The target is an immunity protein from Enterobacterales: MSIMEKIIQNETVEDVLLAFTPNTAYQGIERMYVRYRFNIVSNRELLFTYQRLIKEAKLAEDEKGHTLKGPNWKEPKFVTDKKYGVE

The starting antibody Fv, numbered sequentially along each chain: VH: EVQLVQSGAEVKKPGESLKISCKGSGYTFTDYIIGWVRQMPGKGLEWMGIIYPEDSLERYSPSFQGQVTISADKSITTAYLQWSSLKASDTAMYYCARSKYFSLIIARHWGQGTLVTVSS VL: DIVMTQTPLSSPVTLGQPASISCRSSQSLVQNDEFTLLYWLQQRPGQPPRLLIYEASNRASGVPDRFSGSGAGTDFTLKISRVEAEDVGVYYCMQGLKFQQTFGGGTKVEIK

Predicted complex (target, then binder):
């Protein structure tokens, strides 16, 4: 099981979006959920969580639709703790 | 300018194979999904399935699972729809369309369509 | 599957007069009490479909303001305030609530 698959399976949708969507496309994360946890995509939970994080200013989008850290962004604990072995 | 250019019309017999194409230009091909839509003569529209060109991850509408194959070659920014054995009931117009989201496929850009006619 | 039912099947209209198209879904298209996942497409003769209205009432970019969408829950309407010759074609509603997105049967708008 790849590290990305472990993260998708074990961490919250919110924390995955906070960790990975800044400086990447939302579509990249969506594709991982389609691959590893499809029900999160098909029940719209992924899209709703993303939109809520923007509304709460934890994420932001620039005028080209790129995801940025918002003013209320905080690093997810699994990243801070290096749970999957990344420094 | 975003463009999706499809291969030309096809006239085939039942049992023959077919692969039609959709070439994207004017955007980063791997940043969007490509979906395929069928329109049977005189009928409405039906989503067939989608593909992520970056890694060729595909998903099909249940009605089309096992009926067609969707594929992509990102090196030439092209998506494909193919049949291993055509049936007369496959006679239809086929559109490719570009979308940003799988979970809410809103196709803002469409190809011009490929007419496939399958008759004895 | 979510069934989308459109009426009328055909709407002949005099140039400059209004047209109104109804769409009914077999279940509510409201998601999370916030989003109404209903879309309108236009297909002119010989052309691919074009998005007109997203999320029940929002015009897509480049769509003239004579097009308006309304409705909630299961009952939706597309209105063209003054039909022009370029508006001839078939109009489809589409639901985006389920990943297997489905379309209405279409309404043909034509000049009489």
């Amino acid at each position: 099981m790849s590290i990305m698959e472990k993260i998708i399976q074990n961490e919250t949708v919110e924390d995955v979006l906070l960790a990975f969507t800044p400086n990447t496309a939302y579509q990249g994360i969506e594709r991982m959920y389609v691959r590893y946890r499809f029900n999160i995509v098909s029940n719209r939970e992924l899209l709703f969580t993303y939109q809520r994080l923007i509304k709460e200013a934890k994420l932001a989008e620039d005028e080209k639709g790129h995801t940025l850290k918002g003013p209320n962004w905080k690093e997810p604990k699994f990243v801070t703790d290096k749970k999957y072995g990344v420094e | 300018e975003v463009q999706l250019v499809q291969s030309g019309a096809e006239v085939k017999k039942p049992g023959e194979s077919l692969k039609i194409s959709c070439k994207g230009s004017g955007y980063t091909f791997t940043d969007y999904i490509i979906g395929w839509v069928r329109q049977m003569p005189g009928k409405g529209l039906e989503w067939m399935g989608i593909i992520y060109p970056e890694d060729s991850l595909e998903r099909y509408s249940p009605s089309f699972q096992g009926q067609v194959t969707i594929s992509a070659d990102k090196s030439i920014t092209t998506a494909y729809l193919q049949w291993s054995s055509l049936k007369a009931s496959d006679t239809a117009m086929y559109y490719c369309a570009r979308s940003k989201y799988f979970s809410l496929i809103i196709a803002r850009h469409w190809g011009q369509g490929t007419l496939v006619t399958v008759s004895s | 599957d979510i069934v989308m039912t459109q009426t009328p099947l055909s709407s002949p209209v005099t140039l400059g007069q209004p047209a109104s198209i109804s769409c009914r879904s077999s279940q509510s298209l409201v998601q999370n009490d916030e989003f109404t996942l209903l879309y309108w497409l236009q297909q002119r003769p010989g052309q691919p479909p074009r998005l007109l209205i997203y999320e029940a009432s929002n015009r897509a970019s480049g769509v003239p303001d004579r097009f308006s969408g309304s409705g909630a829950g299961t009952d939706f309407t597309l209105k063209i305030s003054r039909v022009e010759a370029e508006d001839v074609g078939v109009y489809y509603c589409m639901q985006g609530l389920k990943f297997q997105q489905t379309f209405g049967g279409g309404t043909k708008v034509e000049i009489k």

All structures and binding changes here come from a computational model, not from measurement.

The first variant is heavy-chain Y101P + light-chain G96E, and predicted binding worsens. In the starting design, our baseline, heavy-chain Tyr101 rests against the target's Tyr26 and Leu47, while the light-chain Gly96 backbone hydrogen-bonds to target Arg44. The variant cannot be placed reliably on the target. Adding a proline and losing a glycine both restrict a backbone, so either swap might distort its loop.

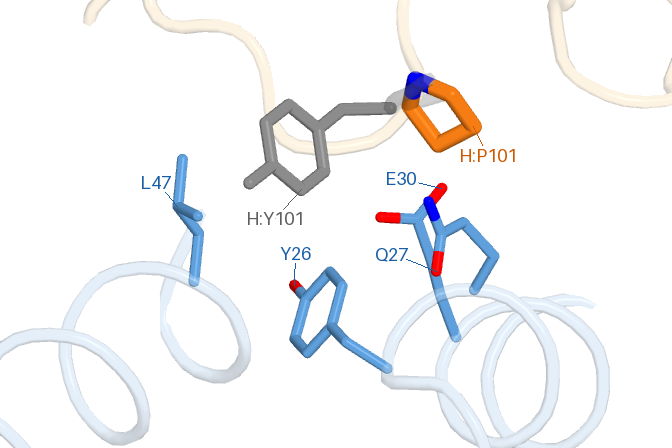
Heavy-chain Y101P near target Tyr26, Gln27, Glu30 and Leu47, with the old side chain gray, the new one orange and target residues blue. Each close-up shows one of several predicted models, with close polar atoms joined by dashes; only those that persist from model to model count as bonds in the text.

If heavy-chain D55E + L57K were made, binding would probably be compromised. The binder's Asp55 forms salt bridges with target Arg31 and Arg35, and its Leu57 lies against both arginines and Val34. No dependable pose emerges afterward. Lysine may be repelled by the arginines, or the longer glutamate may fit them poorly.

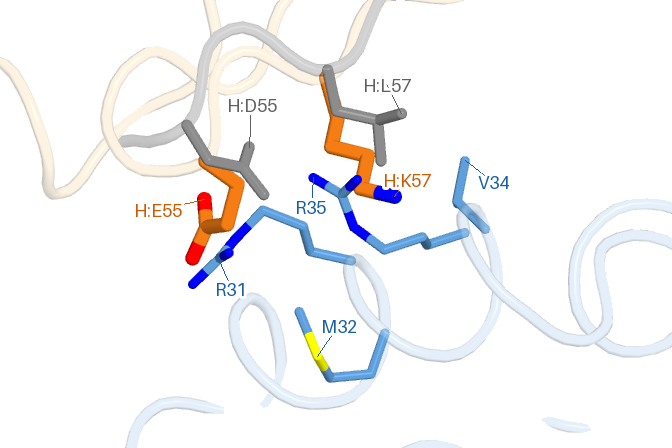
Heavy-chain D55E + L57K, overlaid on the baseline pose, with target Arg31, Met32, Val34 and Arg35.

With light-chain Q31Y + F35Y, binding is expected to increase over the baseline. Both original residues touch target Phe48, and both tyrosines keep that contact. Tyr31 also leans on target Arg44 and hydrogen-bonds to the Asn43 backbone, while Tyr35 hydrogen-bonds to target Lys55. A ring tipped with a hydroxyl seems to suit this greasy spot with polar edges. Both swaps join the baseline.

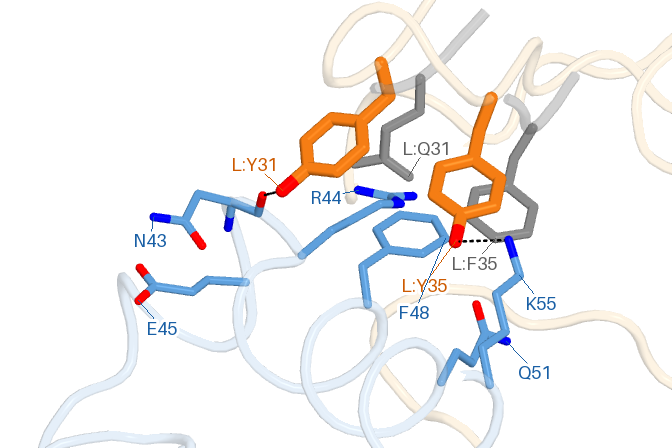
Light-chain Q31Y + F35Y with target Asn43, Arg44, Phe48 and Lys55.

Next comes heavy-chain Y101G + S103T, and predicted binding holds. Glycine gives up the tyrosine's packing against target Tyr26 and Leu47. Thr103 reaches Leu47 and still touches target Arg44, though without the serine's backbone hydrogen bond. New hydrogen bonds from heavy-chain Thr30 and Asp31 to target Gln27 and His66 may offset the losses. Neither swap is kept.

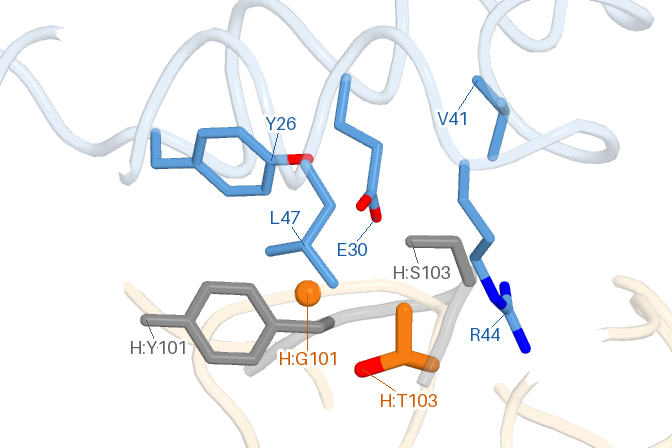
Heavy-chain Y101G + S103T with target Tyr26, Glu30, Arg44 and Leu47.

Making heavy-chain R59M + light-chain L97E would probably leave binding about the same. Methionine loses the arginine's hydrogen bond to the target's Val34 backbone but nestles against Val34 and Phe38, plausibly an even trade. Light-chain position 97 goes from a backbone hydrogen bond with target Arg44 to a glancing contact. The baseline stands.

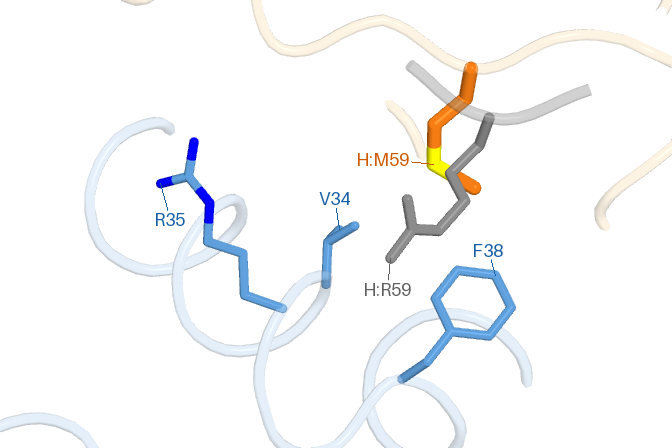
Heavy-chain R59M with target Val34, Arg35 and Phe38.

With heavy-chain D55K + light-chain F99G, binding is expected to decrease. Lysine puts a positive charge where aspartate pairs with target Arg31 and Arg35, and glycine removes a ring that covers target Phe38 and Ser42. Repulsion is a reasonable suspect, but the modelled complex is too uncertain to show new contacts.

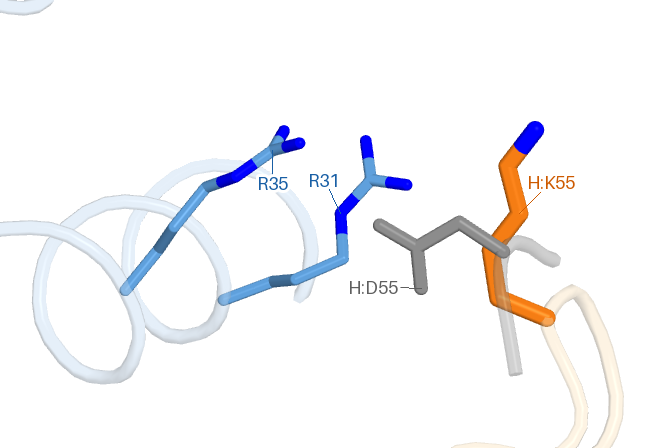
Heavy-chain D55K with target Arg31 and Arg35.

For light-chain L97E alone, predicted binding holds. The hydrogen bond to target Arg44 survives this time. Because it comes from the binder's backbone, the side chain may matter little. The baseline keeps leucine.

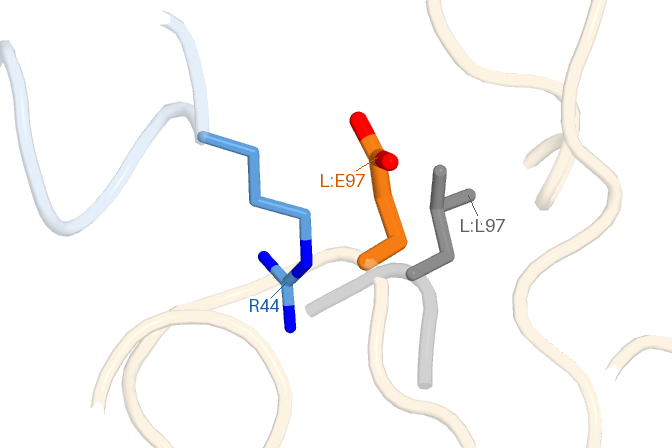
Light-chain L97E with target Arg44.

If heavy-chain I33F + Y101S were made, binding would probably suffer. Phe33 presses on target Gln27 and Glu30, where isoleucine only grazes Gln27. Ser101 exchanges packing against target Tyr26 and Leu47 for a hydrogen bond to Glu30. Meanwhile, heavy-chain Tyr52 loses its own bond to Glu30 and its contact with target Val34, so the new interactions may displace better ones.

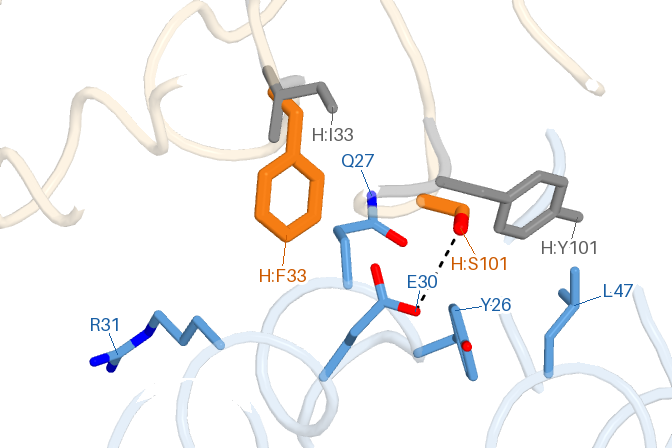
Heavy-chain I33F + Y101S with target Tyr26, Gln27, Glu30 and Leu47.

Once heavy-chain F102W + light-chain E34W are in place, binding is expected to fall. Trp102 keeps the phenylalanine's contacts with target Glu30, Phe38 and Val41 and adds Val34. Light-chain Trp34 touches target Arg52 but forfeits the glutamate's salt bridge to Lys55. That lost charge pair could be the cost, though neither swap is tested alone.

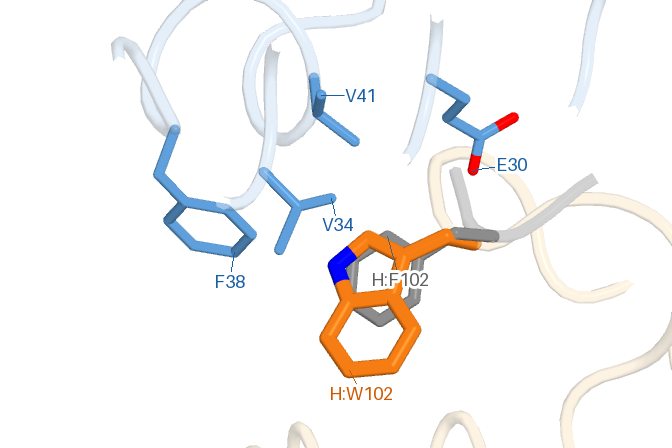
Heavy-chain F102W with target Glu30, Val34, Phe38 and Val41.

The next variant is heavy-chain D31L + F102L, and computed binding stays level. Position 31 only brushes the target with either residue. Leu102 retains the backbone hydrogen bond to target Glu30 and the contact with Val41, but lets go of Phe38. Its backbone gains a bond to target Arg44 as heavy-chain Ser103 loses one. A smaller hydrophobic residue appears tolerable here, and the baseline is unchanged.

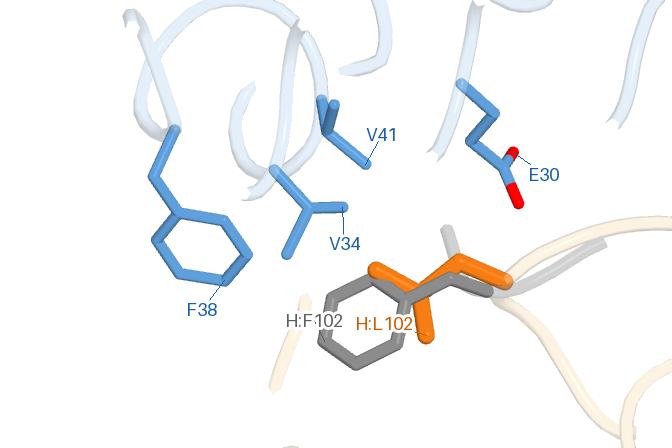
Heavy-chain F102L with target Glu30, Val34, Phe38 and Val41.

Heavy-chain Y52E + light-chain F99A would probably leave binding much as it is. Tyr52 spans target Gln27, Arg31 and Val34 and hydrogen-bonds to Glu30, whereas glutamate concentrates on Arg31, taking over a salt bridge from heavy-chain Asp55. Ala99 abandons target Phe38 and Ser42. Fresh contacts from heavy-chain Thr30, Asp31 and Lys100 may compensate. Neither swap carries forward.

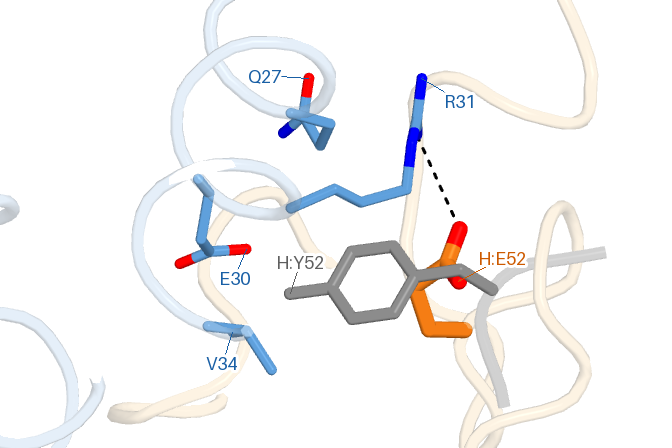
Heavy-chain Y52E with target Gln27, Glu30, Arg31 and Val34.

With light-chain L97D, binding is expected to stay level with the baseline. Aspartate loses the backbone hydrogen bond to target Arg44 and merely skims Ser42. Neither acid tried at this position forms a salt bridge with that arginine, and leucine stays.

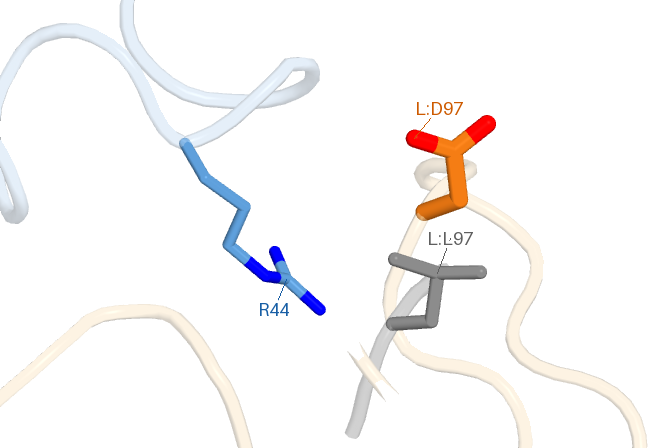
Light-chain L97D with target Arg44.

For heavy-chain L57E + Y101R, predicted binding worsens. Glu57 keeps the leucine's contact with target Val34, loses Arg31 and gains a salt bridge to Arg35. Arg101 lies against target Tyr26 and Leu47, as tyrosine does. These contacts offer no clear explanation for the decline.

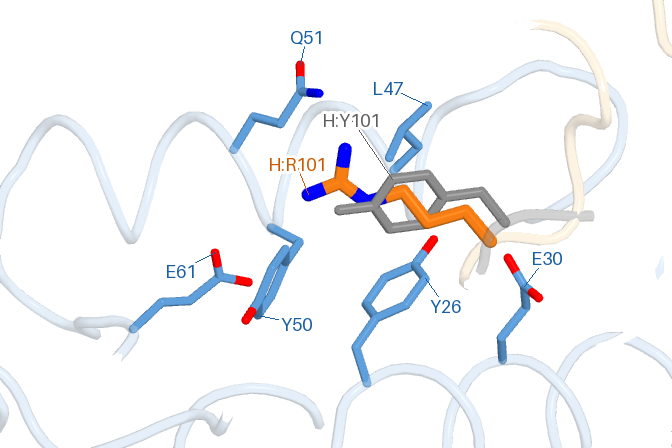
Heavy-chain Y101R with target Tyr26, Glu30, Leu47 and Tyr50.

If light-chain Q101E were made, binding would probably improve. Glutamine hardly reaches target Arg44, but the similarly sized glutamate forms a salt bridge with it. Heavy-chain Phe102 also picks up target Val34. The gain belongs to this single swap, most likely because it gives the arginine a well-placed negative partner. It enters the baseline.

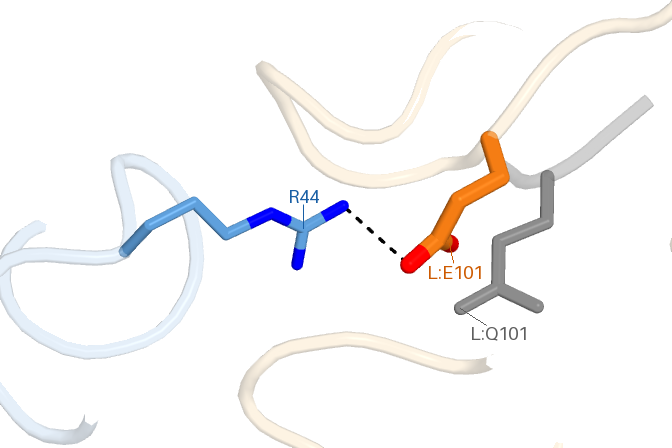
Light-chain Q101E with target Arg44.

With heavy-chain Y101D + light-chain Q100P, binding is expected to rise. Aspartate still sits against target Tyr26 and Leu47, and light-chain position 100 has no consistent target contact before or after. Elsewhere, heavy-chain Thr30 replaces Asp31 in bonding to target Gln27, Asp31 engages target Ala25 and His66, and light-chain Lys98 loses a backbone bond to target Arg44. The loops may be settling into a better fit, though neither swap can take sole credit. Both are kept.

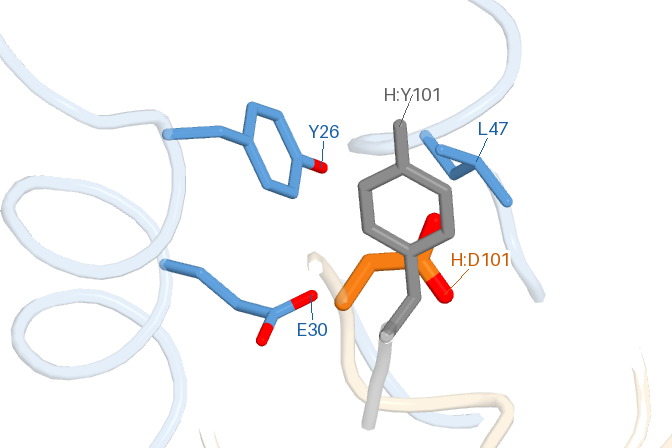
Heavy-chain Y101D with target Tyr26, Glu30 and Leu47.

For heavy-chain F102L + light-chain L37F, predicted binding worsens sharply. Leu102 preserves the phenylalanine's contacts with target Glu30, Phe38 and Val41. Light-chain position 37 shifts from target Phe48 to Arg44, and heavy-chain Thr30 and Asp31 lose their hydrogen bonds to target Gln27 and His66. Since F102L is tolerated earlier, suspicion falls on the bulkier Phe37 crowding Arg44, although that comparison involves a different baseline and partner swap.

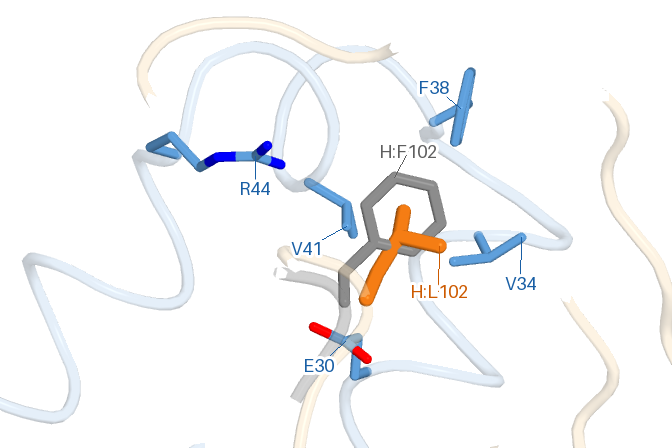
Heavy-chain F102L with target Glu30, Phe38, Val41 and Arg44.

The best design overall carries heavy-chain Y101D and light-chain Q31Y + F35Y + Q100P + Q101E. It is predicted to bind far better than the start, with a confidently modelled interface.

Its sequence: VH: EVQLVQSGAEVKKPGESLKISCKGSGYTFTDYIIGWVRQMPGKGLEWMGIIYPEDSLERYSPSFQGQVTISADKSITTAYLQWSSLKASDTAMYYCARSKDFSLIIARHWGQGTLVTVSS VL: DIVMTQTPLSSPVTLGQPASISCRSSQSLVYNDEYTLLYWLQQRPGQPPRLLIYEASNRASGVPDRFSGSGAGTDFTLKISRVEAEDVGVYYCMQGLKFPETFGGGTKVEIK

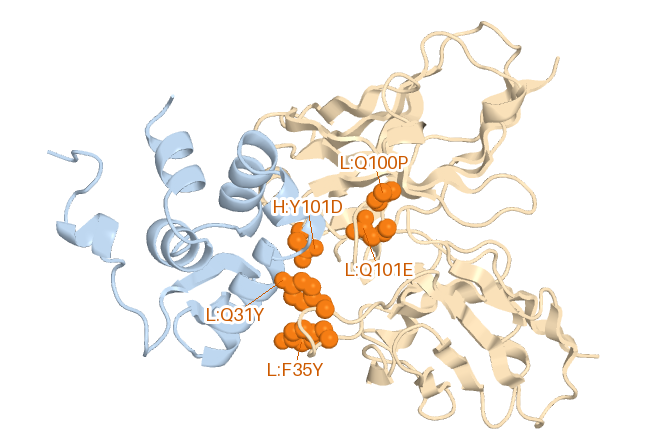
The final complex, with the target pale blue, the binder pale orange and side chains that differ from the start as orange spheres.

So what does this target want? On the light chain, the predictions favor glutamate at 101 to pair with target Arg44, and tyrosines at 31 and 35 around target Phe48, where their packing persists in the final model although their hydrogen bonds do not. They also favor keeping Glu34 opposite target Lys55, Leu37 against Phe48, and Gly96 with its backbone bonded to Arg44.

On the heavy chain, they favor Asp55 facing target Arg31 and Arg35, Leu57 beside target Val34, and a hydrophobic residue at 102 over target Phe38 and Val41. Position 101 need not be aromatic, and does best as aspartate alongside light-chain Pro100.

The things to avoid are inferred from paired swaps: positive charge near the target's Arg31 and Arg35, losing the acid opposite its Lys55, extra bulk at light-chain 37, and combining proline at heavy-chain 101 with glutamate at light-chain 96.